A binder for this site on HPr, a small phosphocarrier protein from Bacillota, has two kinds of chemistry to satisfy. Leucine, isoleucine and alanine side chains form a greasy patch on the target's helices, while histidines, charged groups and exposed backbone lie around it. Covering the patch removes nonpolar surface from water, but any polar group covered along with it needs a new hydrogen-bonding partner.

The target sequence: MVEFTTTVGFEEGLHARPAAELVKVCQKALADIKIIKDDLEVNPKSILGILTLGAAHGDKIRILVNGSDENDVAKNLKAFFNK

The starting binder, a nanobody: QVQLVESGGGSVQAGGSLRLSCAASGTIGDFDVVGWFRQAPGKEREGVAALFIEDGITYYADSVKGRFTVSLDNAKNTVYLQMNSLKPEDTALYYCAAFAHDPGRGGSYRLSIYWGQGTQVTVSA

Computed backbone of the complex, before any changes:
């Protein structure tokens, strides 16, 4: 399992376009993924999960990746959030 | 302020159909995403269906794909969820939701989520 923290850098937050792009990245993964903000945990393979997180610009989120491709998935997610 | 009011819930037998309605008090076309969530007793709220206003693209939970259809009538400010081939596991309180950025605040956008009160759907075996 890989765990890391990142900051939402998108000015619109994890909403609309960034959310749609994030779900595409997550849906390619074989690994299970969780995104946590405060005490709220969502499955980012669901666009509705991402949207309900309510993650705004500057929010810190914690990401957990668990599966056979967890290292590649974590690398891609770090790159996604560091744009 | 935006208010969302669901209707159309009820009891049906497995294999039946229901159409849920969600009436908005504001201009629903001003949102980024509208959709439906559900929550069964003792379970977490889960997303069911979403419609992106800009391009009309829809998303569905795997458990409802092919059975549920989300749609929007801008003239009536109403979001619909057509539910076909209903199963007992579809029993839940169904919520309409609308998602937007808060406009006009420089430098820092806020994500706004508006929820309805919910309408009960019960599917008997």
């Amino acid at each position: 399992m890989v765990e890391f923290t990142t900051t939402v850098g998108f000015e619109e937050g994890l909403h609309a376009r960034p959310a749609a792009e994030l779900v595409k990245v997550c849906q390619k993964a074989l690994a299970d993924i969780k995104i946590i903000k405060d005490d709220l945990e969502v499955n980012p393979k669901s666009i509705l999960g991402i949207l309900t997180l309510g993650a705004a610009h500057g929010d810190k989120i914690r990401i957990l990746v668990n599966g056979s491709d967890e290292n590649d998935v974590a690398k891609n997610l770090k790159a996604f959030f560091n744009k | 302020q935006v208010q969302l009011v669901e209707s159309g819930g009820g009891s049906v037998q497995a294999g039946g159909s229901l159409r849920l309605s969600c009436a908005a008090s504001g201009t629903i076309g001003d949102f980024d995403v509208v959709g439906w969530f559900r929550q069964a007793p003792g379970k977490e709220r889960e997303g069911v269906a979403a419609l992106f206003i800009e391009d009309g693209i829809t998303y569905y939970a795997d458990s409802v794909k092919g059975r549920f259809t989300v749609s929007l009538d801008n003239a009536k400010n109403t979001v619909y969820l057509q539910m076909n081939s209903l199963k007992p596991e579809d029993t839940a309180l169904y919520y309409c939701a609308a998602f937007a950025h808060d406009p006009g605040r420089g430098g820092s956008y806020r994500l706004s989520i508006y929820w309805g009160q919910g309408t009960q759907v019960t599917v008997s075996a």

All structures and binding outcomes here were computed, and none was measured in an experiment. Residues are numbered sequentially along each chain, without an antibody numbering scheme.

In the starting model, all three of the nanobody's binding loops (CDR1, CDR2 and CDR3) met the target, and its framework residue Phe37 rested on target Leu48 and Thr52. A script made each candidate by changing the best design so far.

## Candidate 1: H101N

The binder's His101, in CDR3, lay against target His15. Replacing it with asparagine was expected to leave affinity about the same, so the starting design stayed. The smaller amide touched target Glu12 instead and hydrogen-bonded to its backbone, apparently trading one contact for another of similar worth.

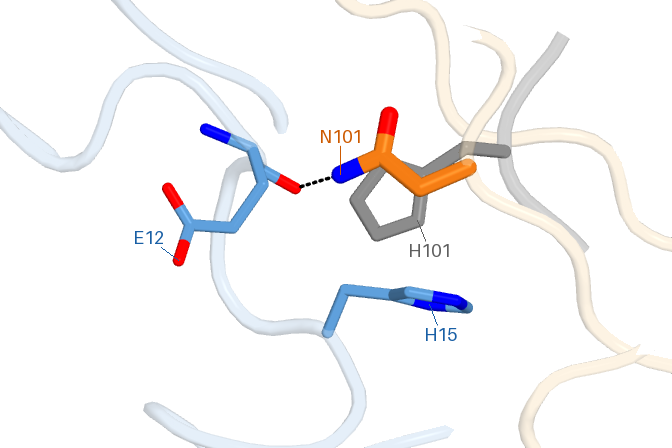
H101N near target Glu12 and His15, with the old side chain in gray, the new one in orange and target residues in blue. Only one of the repeated predictions is pictured each time, with dashes for its possible hydrogen bonds; the text goes by what most predictions agree on, which may be fewer bonds.

## Candidate 2: Y59F+L111G+I113L

In CDR2, Tyr59 touched target Ile47. In CDR3, Leu111 met target His15 and Gly54, and Ile113 met target Thr52. Changing all three was expected to reduce affinity, and the candidate was dropped. No reliable bound arrangement emerged. Removing the whole leucine side chain may have cost the most, but the lost hydroxyl and the reshaped side chain at 113 could also have mattered.

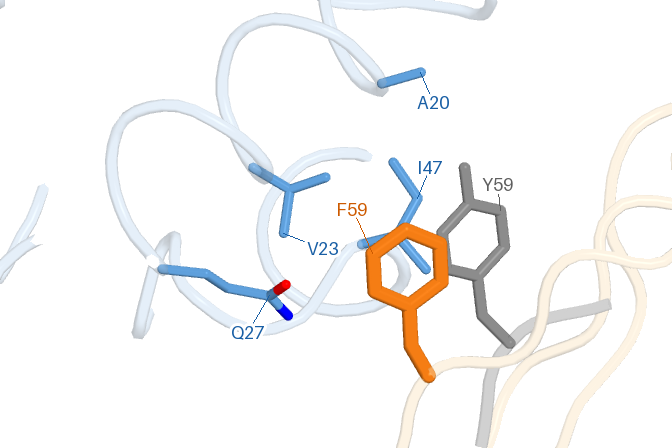
Y59F beside target Ala20, Val23, Gln27 and Ile47.

## Candidate 3: F52R+E54I+I113L

The binder's Phe52, in CDR2, covered target Ala16 and Ile47, its loop neighbor Glu54 had no consistent partner, and Ile113 touched target Thr52. A large reduction in affinity was expected from this combination, which was discarded. The nanobody could not be placed with confidence. Putting arginine's charge on nonpolar surface was a plausible cause, though it was not tested alone.

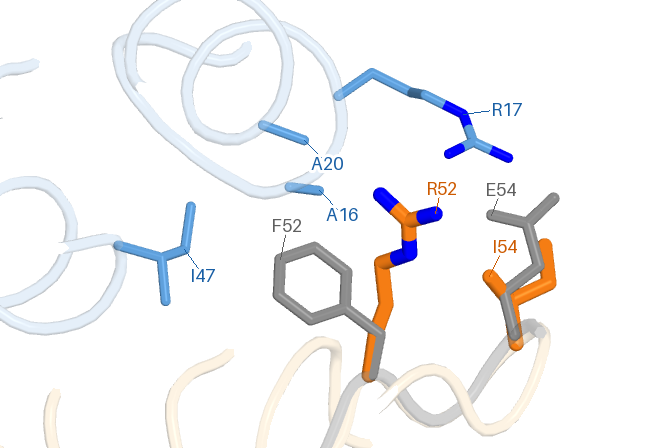
F52R+E54I, overlaid on the earlier design's pose, with target Ala16, Arg17, Ala20 and Ile47.

## Candidate 4: F52H

Here only Phe52 changed, exchanging the ring over target Ala16 and Ile47 for an imidazole. Histidine was expected to reduce affinity and was not kept. Its contacts were uncertain, but the chemistry suggested a reason: imidazole nitrogens need hydrogen-bonding partners, and alanine and isoleucine side chains offer none.

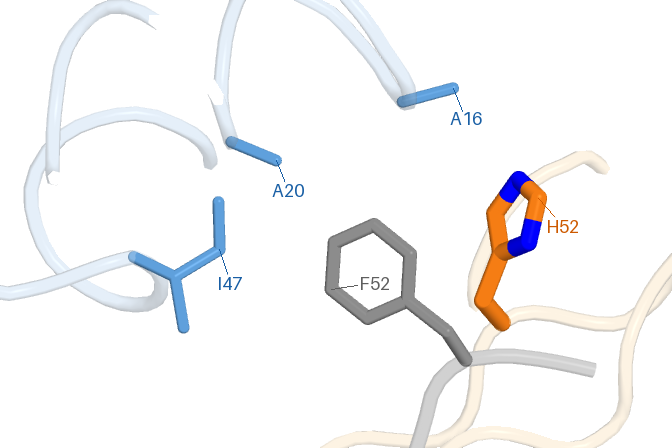
F52H with target Ala16, Ala20 and Ile47.

## Candidate 5: Y59S

Serine replaced the binder's Tyr59, whose ring leaned on target Ile47. This was expected to reduce affinity, leaving the starting design in place. The model settled on no dependable pose. Serine has a hydroxyl but little reach or nonpolar surface, so it probably could not cover the isoleucine as tyrosine had.

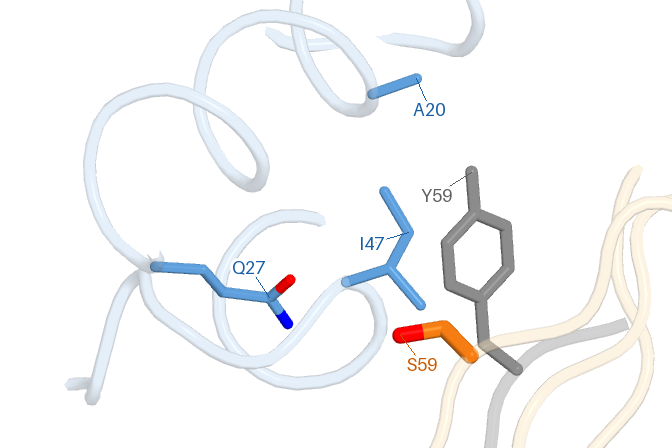
Y59S near target Ala20, Gln27 and Ile47.

## Candidate 6: D30G+D32E+H101N

In CDR1, Asp30 had no lasting target contact, while Asp32 hydrogen-bonded to target His15, which the binder's His101 also touched. Together these changes were expected to enhance affinity, and the candidate became the best design so far.

Glu32 kept the bond to His15 and also reached target Ala16, touching it and hydrogen-bonding to its backbone. Asn101 rested on His15, and Gly30 stayed clear of the target. In CDR3, Phe99 gained target Leu48, Leu111 lost target Gly54, and Arg110 bonded to the Gly54 backbone while approaching target Lys37. Glutamate's extra methylene may have supplied useful reach, although no single change could be credited.

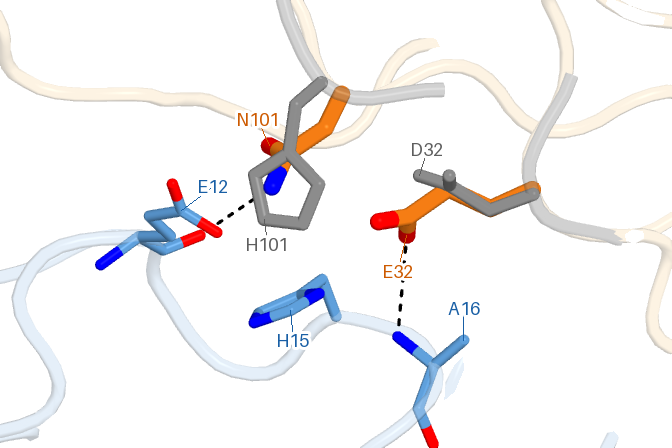
D32E+H101N with target Glu12, His15 and Ala16.

## Candidate 7: R110K

The binder's Arg110 formed a salt bridge with target Asp59, bonded to the Gly54 backbone, touched Ala56 and sat near the positive charge of Lys37. With lysine there, little change in affinity was expected, and arginine stayed.

Lys110 held no consistent contact, and a salt bridge between binder Glu54 and target Arg17 vanished too. Such polar contacts may have been worth little overall, because water competes for them and any repulsion from Lys37 would have offset part of their benefit.

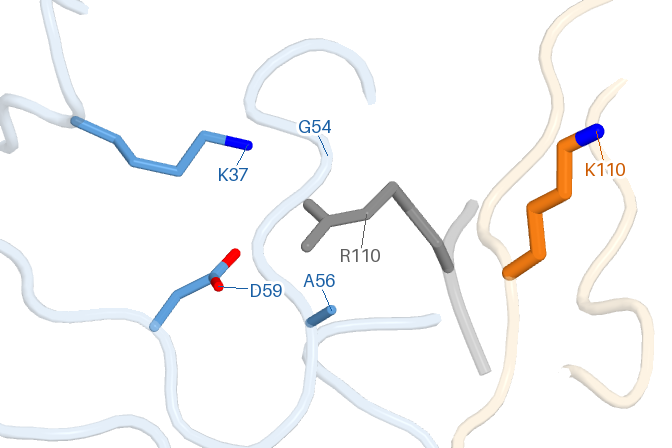
R110K among target Lys37, Gly54, Ala56 and Asp59.

## Candidate 8: F52L

Leucine took the place of the binder's Phe52, which lay over target Ala16 and Ile47. The swap was expected to enhance affinity and was carried forward. Leu52 touched only Ile47, while the binder's Tyr59 gained contact with target Val23. Unlike histidine, leucine kept the position fully nonpolar, and its smaller size perhaps let CDR2 settle more comfortably against the helices.

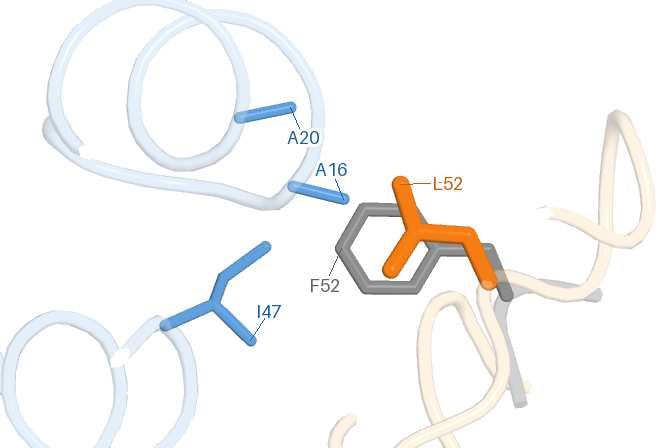
F52L beside target Ala16, Ala20 and Ile47.

## Candidate 9: I53L

The next residue in CDR2, Ile53, made no regular contact with the target. Its isomer leucine was expected to bind about equally well and was not adopted. Leu53 found no partner either, so moving a methyl branch probably mattered little to the interface.

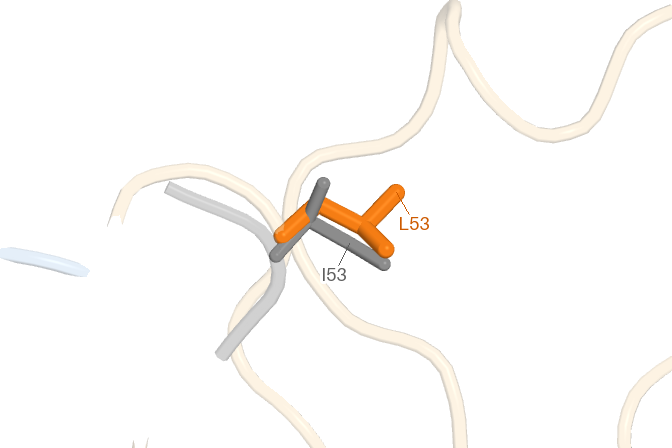
I53L, with no target residue close enough to draw.

## Candidate 10: V33T+Y59A+F99L

All three binder residues lay on the nonpolar patch: Val33 of CDR1 on target Leu51, Tyr59 on Val23 and Ile47, and Phe99 on Leu48, Leu51 and Thr52. The combination was expected to reduce affinity sharply and was set aside. Without a trustworthy pose, the cause could only be inferred. Removing two rings while adding a hydroxyl near Leu51 likely left the patch poorly covered.

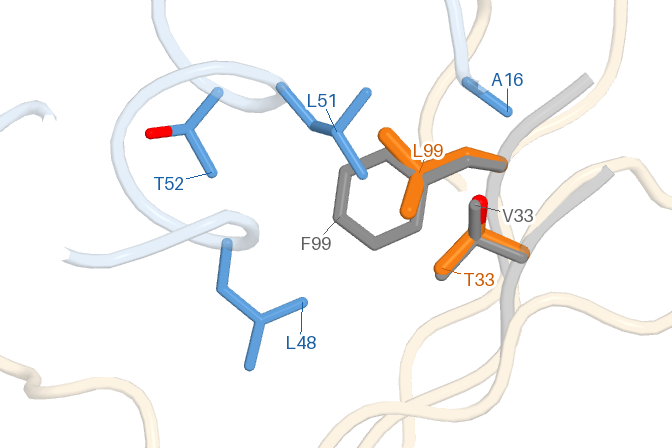
V33T+F99L, overlaid on the earlier design's pose, with target Ala16, Leu48, Leu51 and Thr52.

## Candidate 11: E32I

The binder's Glu32 lay against target His15 and Ala16, hydrogen-bonding to the histidine and to the alanine's backbone. Isoleucine was expected to reduce affinity greatly, so glutamate remained. The bound arrangement became uncertain. Both aspartate and glutamate can accept hydrogen bonds, whereas a branched hydrocarbon would presumably have left these target groups without a partner.

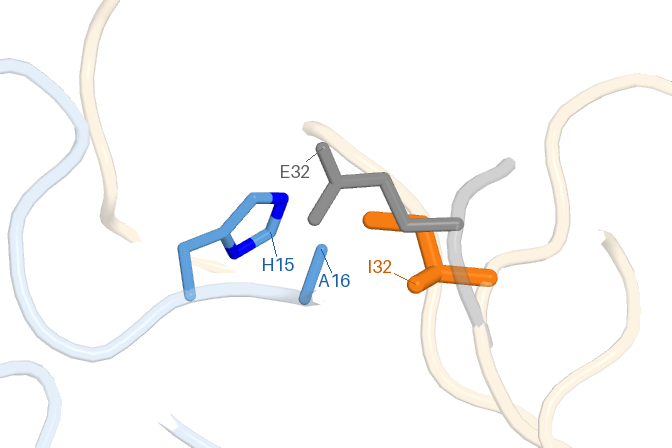
E32I next to target His15 and Ala16.

## Candidate 12: A100R

Ala100 sat in CDR3 between two interface residues but had no stable target contact of its own. Arginine here was expected to enhance affinity, making this the best design so far. Arg100 did not consistently touch the target either, so the contacts did not explain the gain. An effect on loop shape or overall charge was possible.

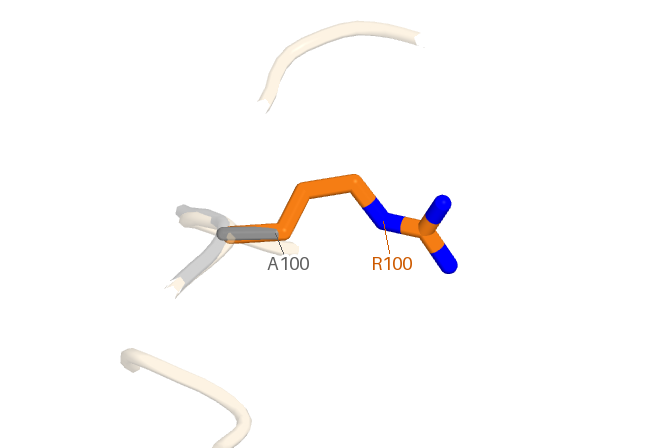
A100R, with no target residue near enough to show.

## Candidate 13: Y59W

Tryptophan replaced the binder's Tyr59, which rested on target Val23 and Ile47. Expected affinity hardly moved, and the change was not kept.

Trp59 spread across target Ser46, Ile47 and Leu48 and hydrogen-bonded to the Lys45 backbone, while binder Val33 and Leu52 both gained target Ala16. Losing Val23 may have offset these additions. Either large ring seemed to serve here, and a longer list of contacts did not mean tighter predicted binding.

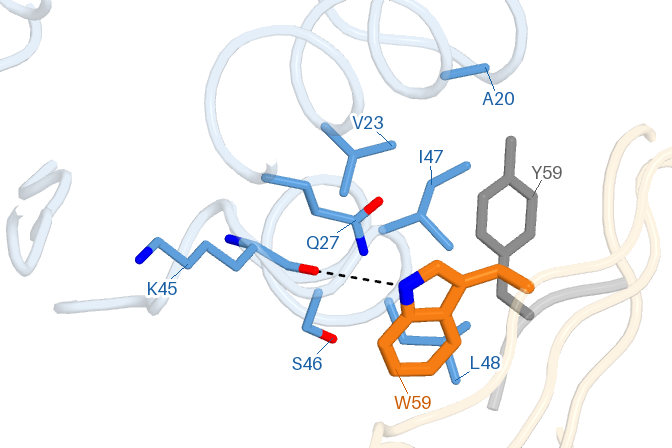
Y59W with target Ala20, Val23, Gln27, Lys45, Ser46, Ile47 and Leu48.

## Candidate 14: L52G+Y109S+I113S

The binder's Leu52 touched target Ile47, and in CDR3, Tyr109 and Ile113 met target Glu12 and Thr52, respectively. A steep reduction in affinity was expected, and none of the changes went forward. The model gave no reliable placement. Shrinking three side chains probably removed too much packing at once, though their separate costs were unknown.

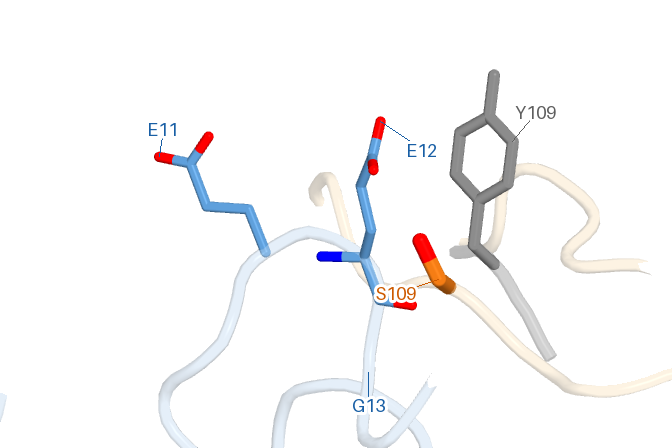
Y109S, overlaid on the earlier design's pose, with target Glu11, Glu12 and Gly13.

## Candidate 15: G29S+Y59W+S108I

Neither Gly29 in CDR1 nor Ser108 in CDR3 had a regular target partner, while Tyr59 still lay on target Val23 and Ile47. This set was expected to enhance affinity and became the best design so far.

Trp59 again bonded to the target's Lys45 backbone and covered Ser46, Ile47 and Leu48, and binder Leu52 regained target Ala16. Ile108 only grazed target Ala56 and His57, and Ser29 made no lasting contact. Since tryptophan alone had made little difference, the gain seemed to need at least one of the other changes, perhaps acting through loop conformation.

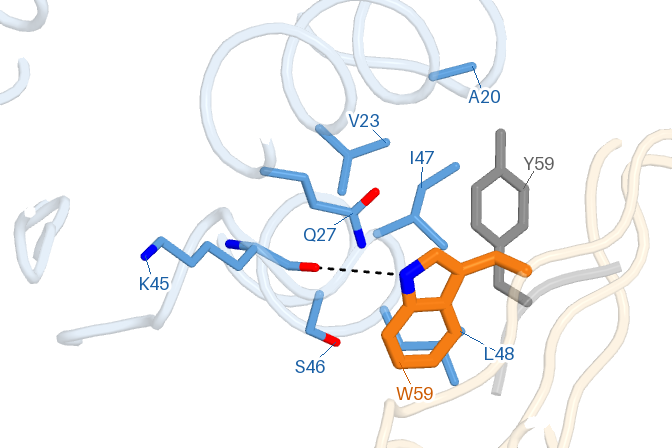
Y59W amid target Ala20, Val23, Gln27, Lys45, Ser46, Ile47 and Leu48.

## Candidate 16: E32D+V33A+L111A

The binder's Glu32 bonded to target His15 and Ala16, Val33 touched Ala16 and Leu51, and Leu111 lay on His15 and Leu51. Shortening all three was expected to reduce affinity, and the candidate was dropped.

Asp32 kept the backbone bond to Ala16 but lost the hydrogen bond to His15, and both new alanines merely brushed the target. Binder Phe37 and Phe99 lost target Thr52, while Arg110 exchanged its bond to target Gly54 for contact with Ala56. The shorter side chains seemed to loosen the fit beyond their own positions.

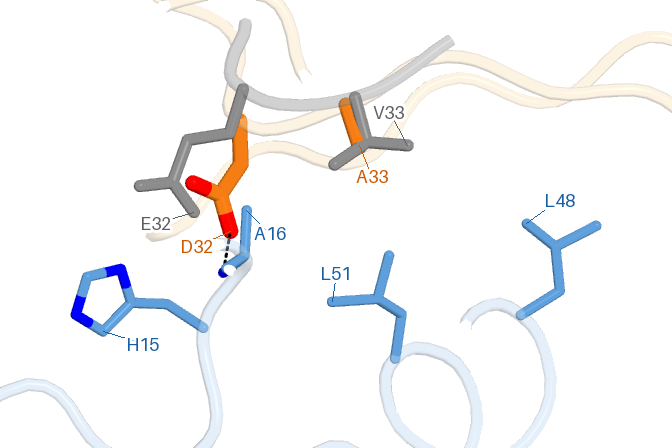
E32D+V33A with target His15, Ala16, Leu48 and Leu51.

## Candidate 17: I53L

The binder's Ile53, still without a consistent target contact, was changed to leucine in the updated design. No real shift in affinity was expected, and isoleucine was retained. Leu53 again stayed out of the interface, which probably explained the tolerance.

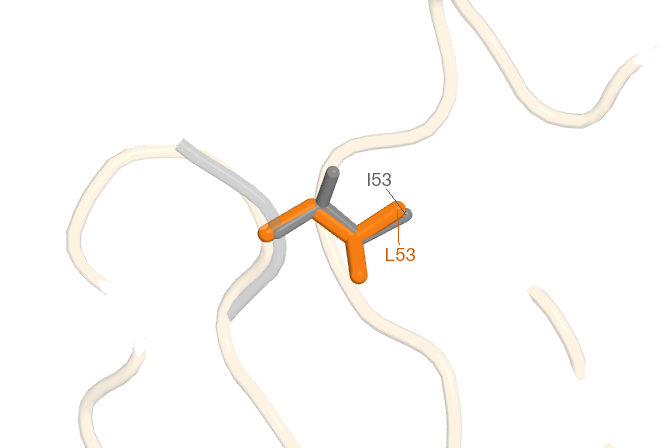
I53L, with no target residue within drawing distance.

## Candidate 18: L111F

Phenylalanine replaced the binder's Leu111, which sat against target His15 and Leu51. This single change was expected to reduce affinity by a large margin and was rejected. Phe111 touched the same residues, and binder Arg110 even gained target Ala56, so the contacts did not account for the loss. A broad, rigid ring may have fitted poorly in a space that suited leucine.

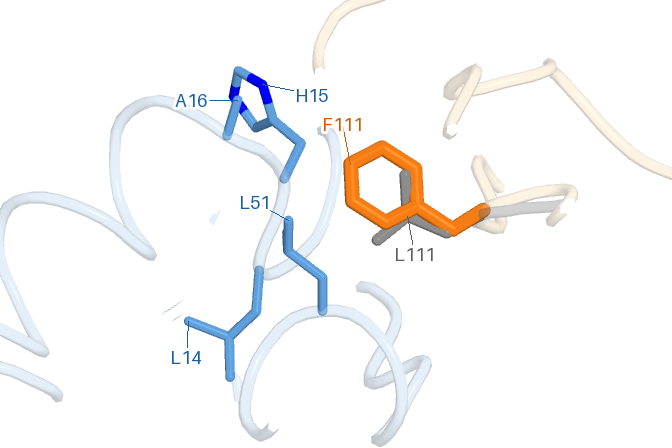
L111F beside target Leu14, His15, Ala16 and Leu51.

## The resulting design

Candidate 15 was the best overall, carrying G29S+D30G+D32E+F52L+Y59W+A100R+H101N+S108I. Together these changes were expected to enhance affinity greatly over the start, and the interface was modelled with confidence.

Its sequence: QVQLVESGGGSVQAGGSLRLSCAASGTISGFEVVGWFRQAPGKEREGVAALLIEDGITWYADSVKGRFTVSLDNAKNTVYLQMNSLKPEDTALYYCAAFRNDPGRGGIYRLSIYWGQGTQVTVSA

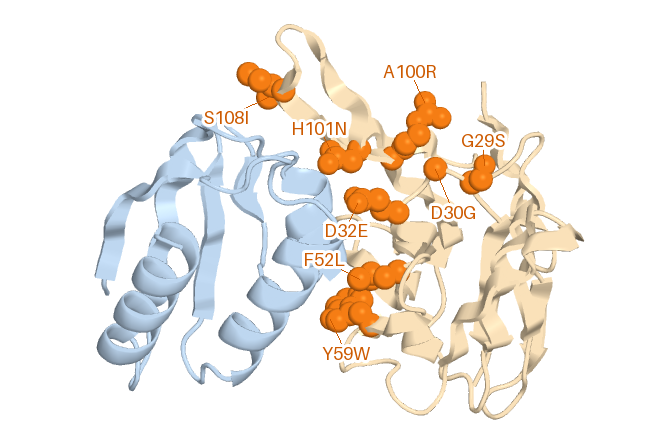
The whole final complex, with the target in pale blue, the binder in pale orange and side chains that differ from the start as orange spheres.

## What the predictions favored

The predictions favored well-fitted nonpolar cover for target Ala16, Ile47, Leu48, Leu51 and Thr52. Binder Val33, Phe37, Ala50, Phe99 and Ile113 supplied much of it, although none was changed alone. The clearest preferences in the binder were for leucine over phenylalanine at both 52 and 111, and for a large aromatic residue, tyrosine or tryptophan, at 59.

Beside that patch, they favored a hydrogen-bond acceptor at binder position 32, where glutamate reached both target His15 and the Ala16 backbone. Binder positions 101 and 110 each tolerated another polar residue, and arginine was preferred to alanine at 100 for reasons the contacts did not reveal.

In the binder, the predictions argued against polar side chains at 52, a hydrocarbon at 32, a small residue at 59, an aromatic ring at 111, and trimming several packing residues at once.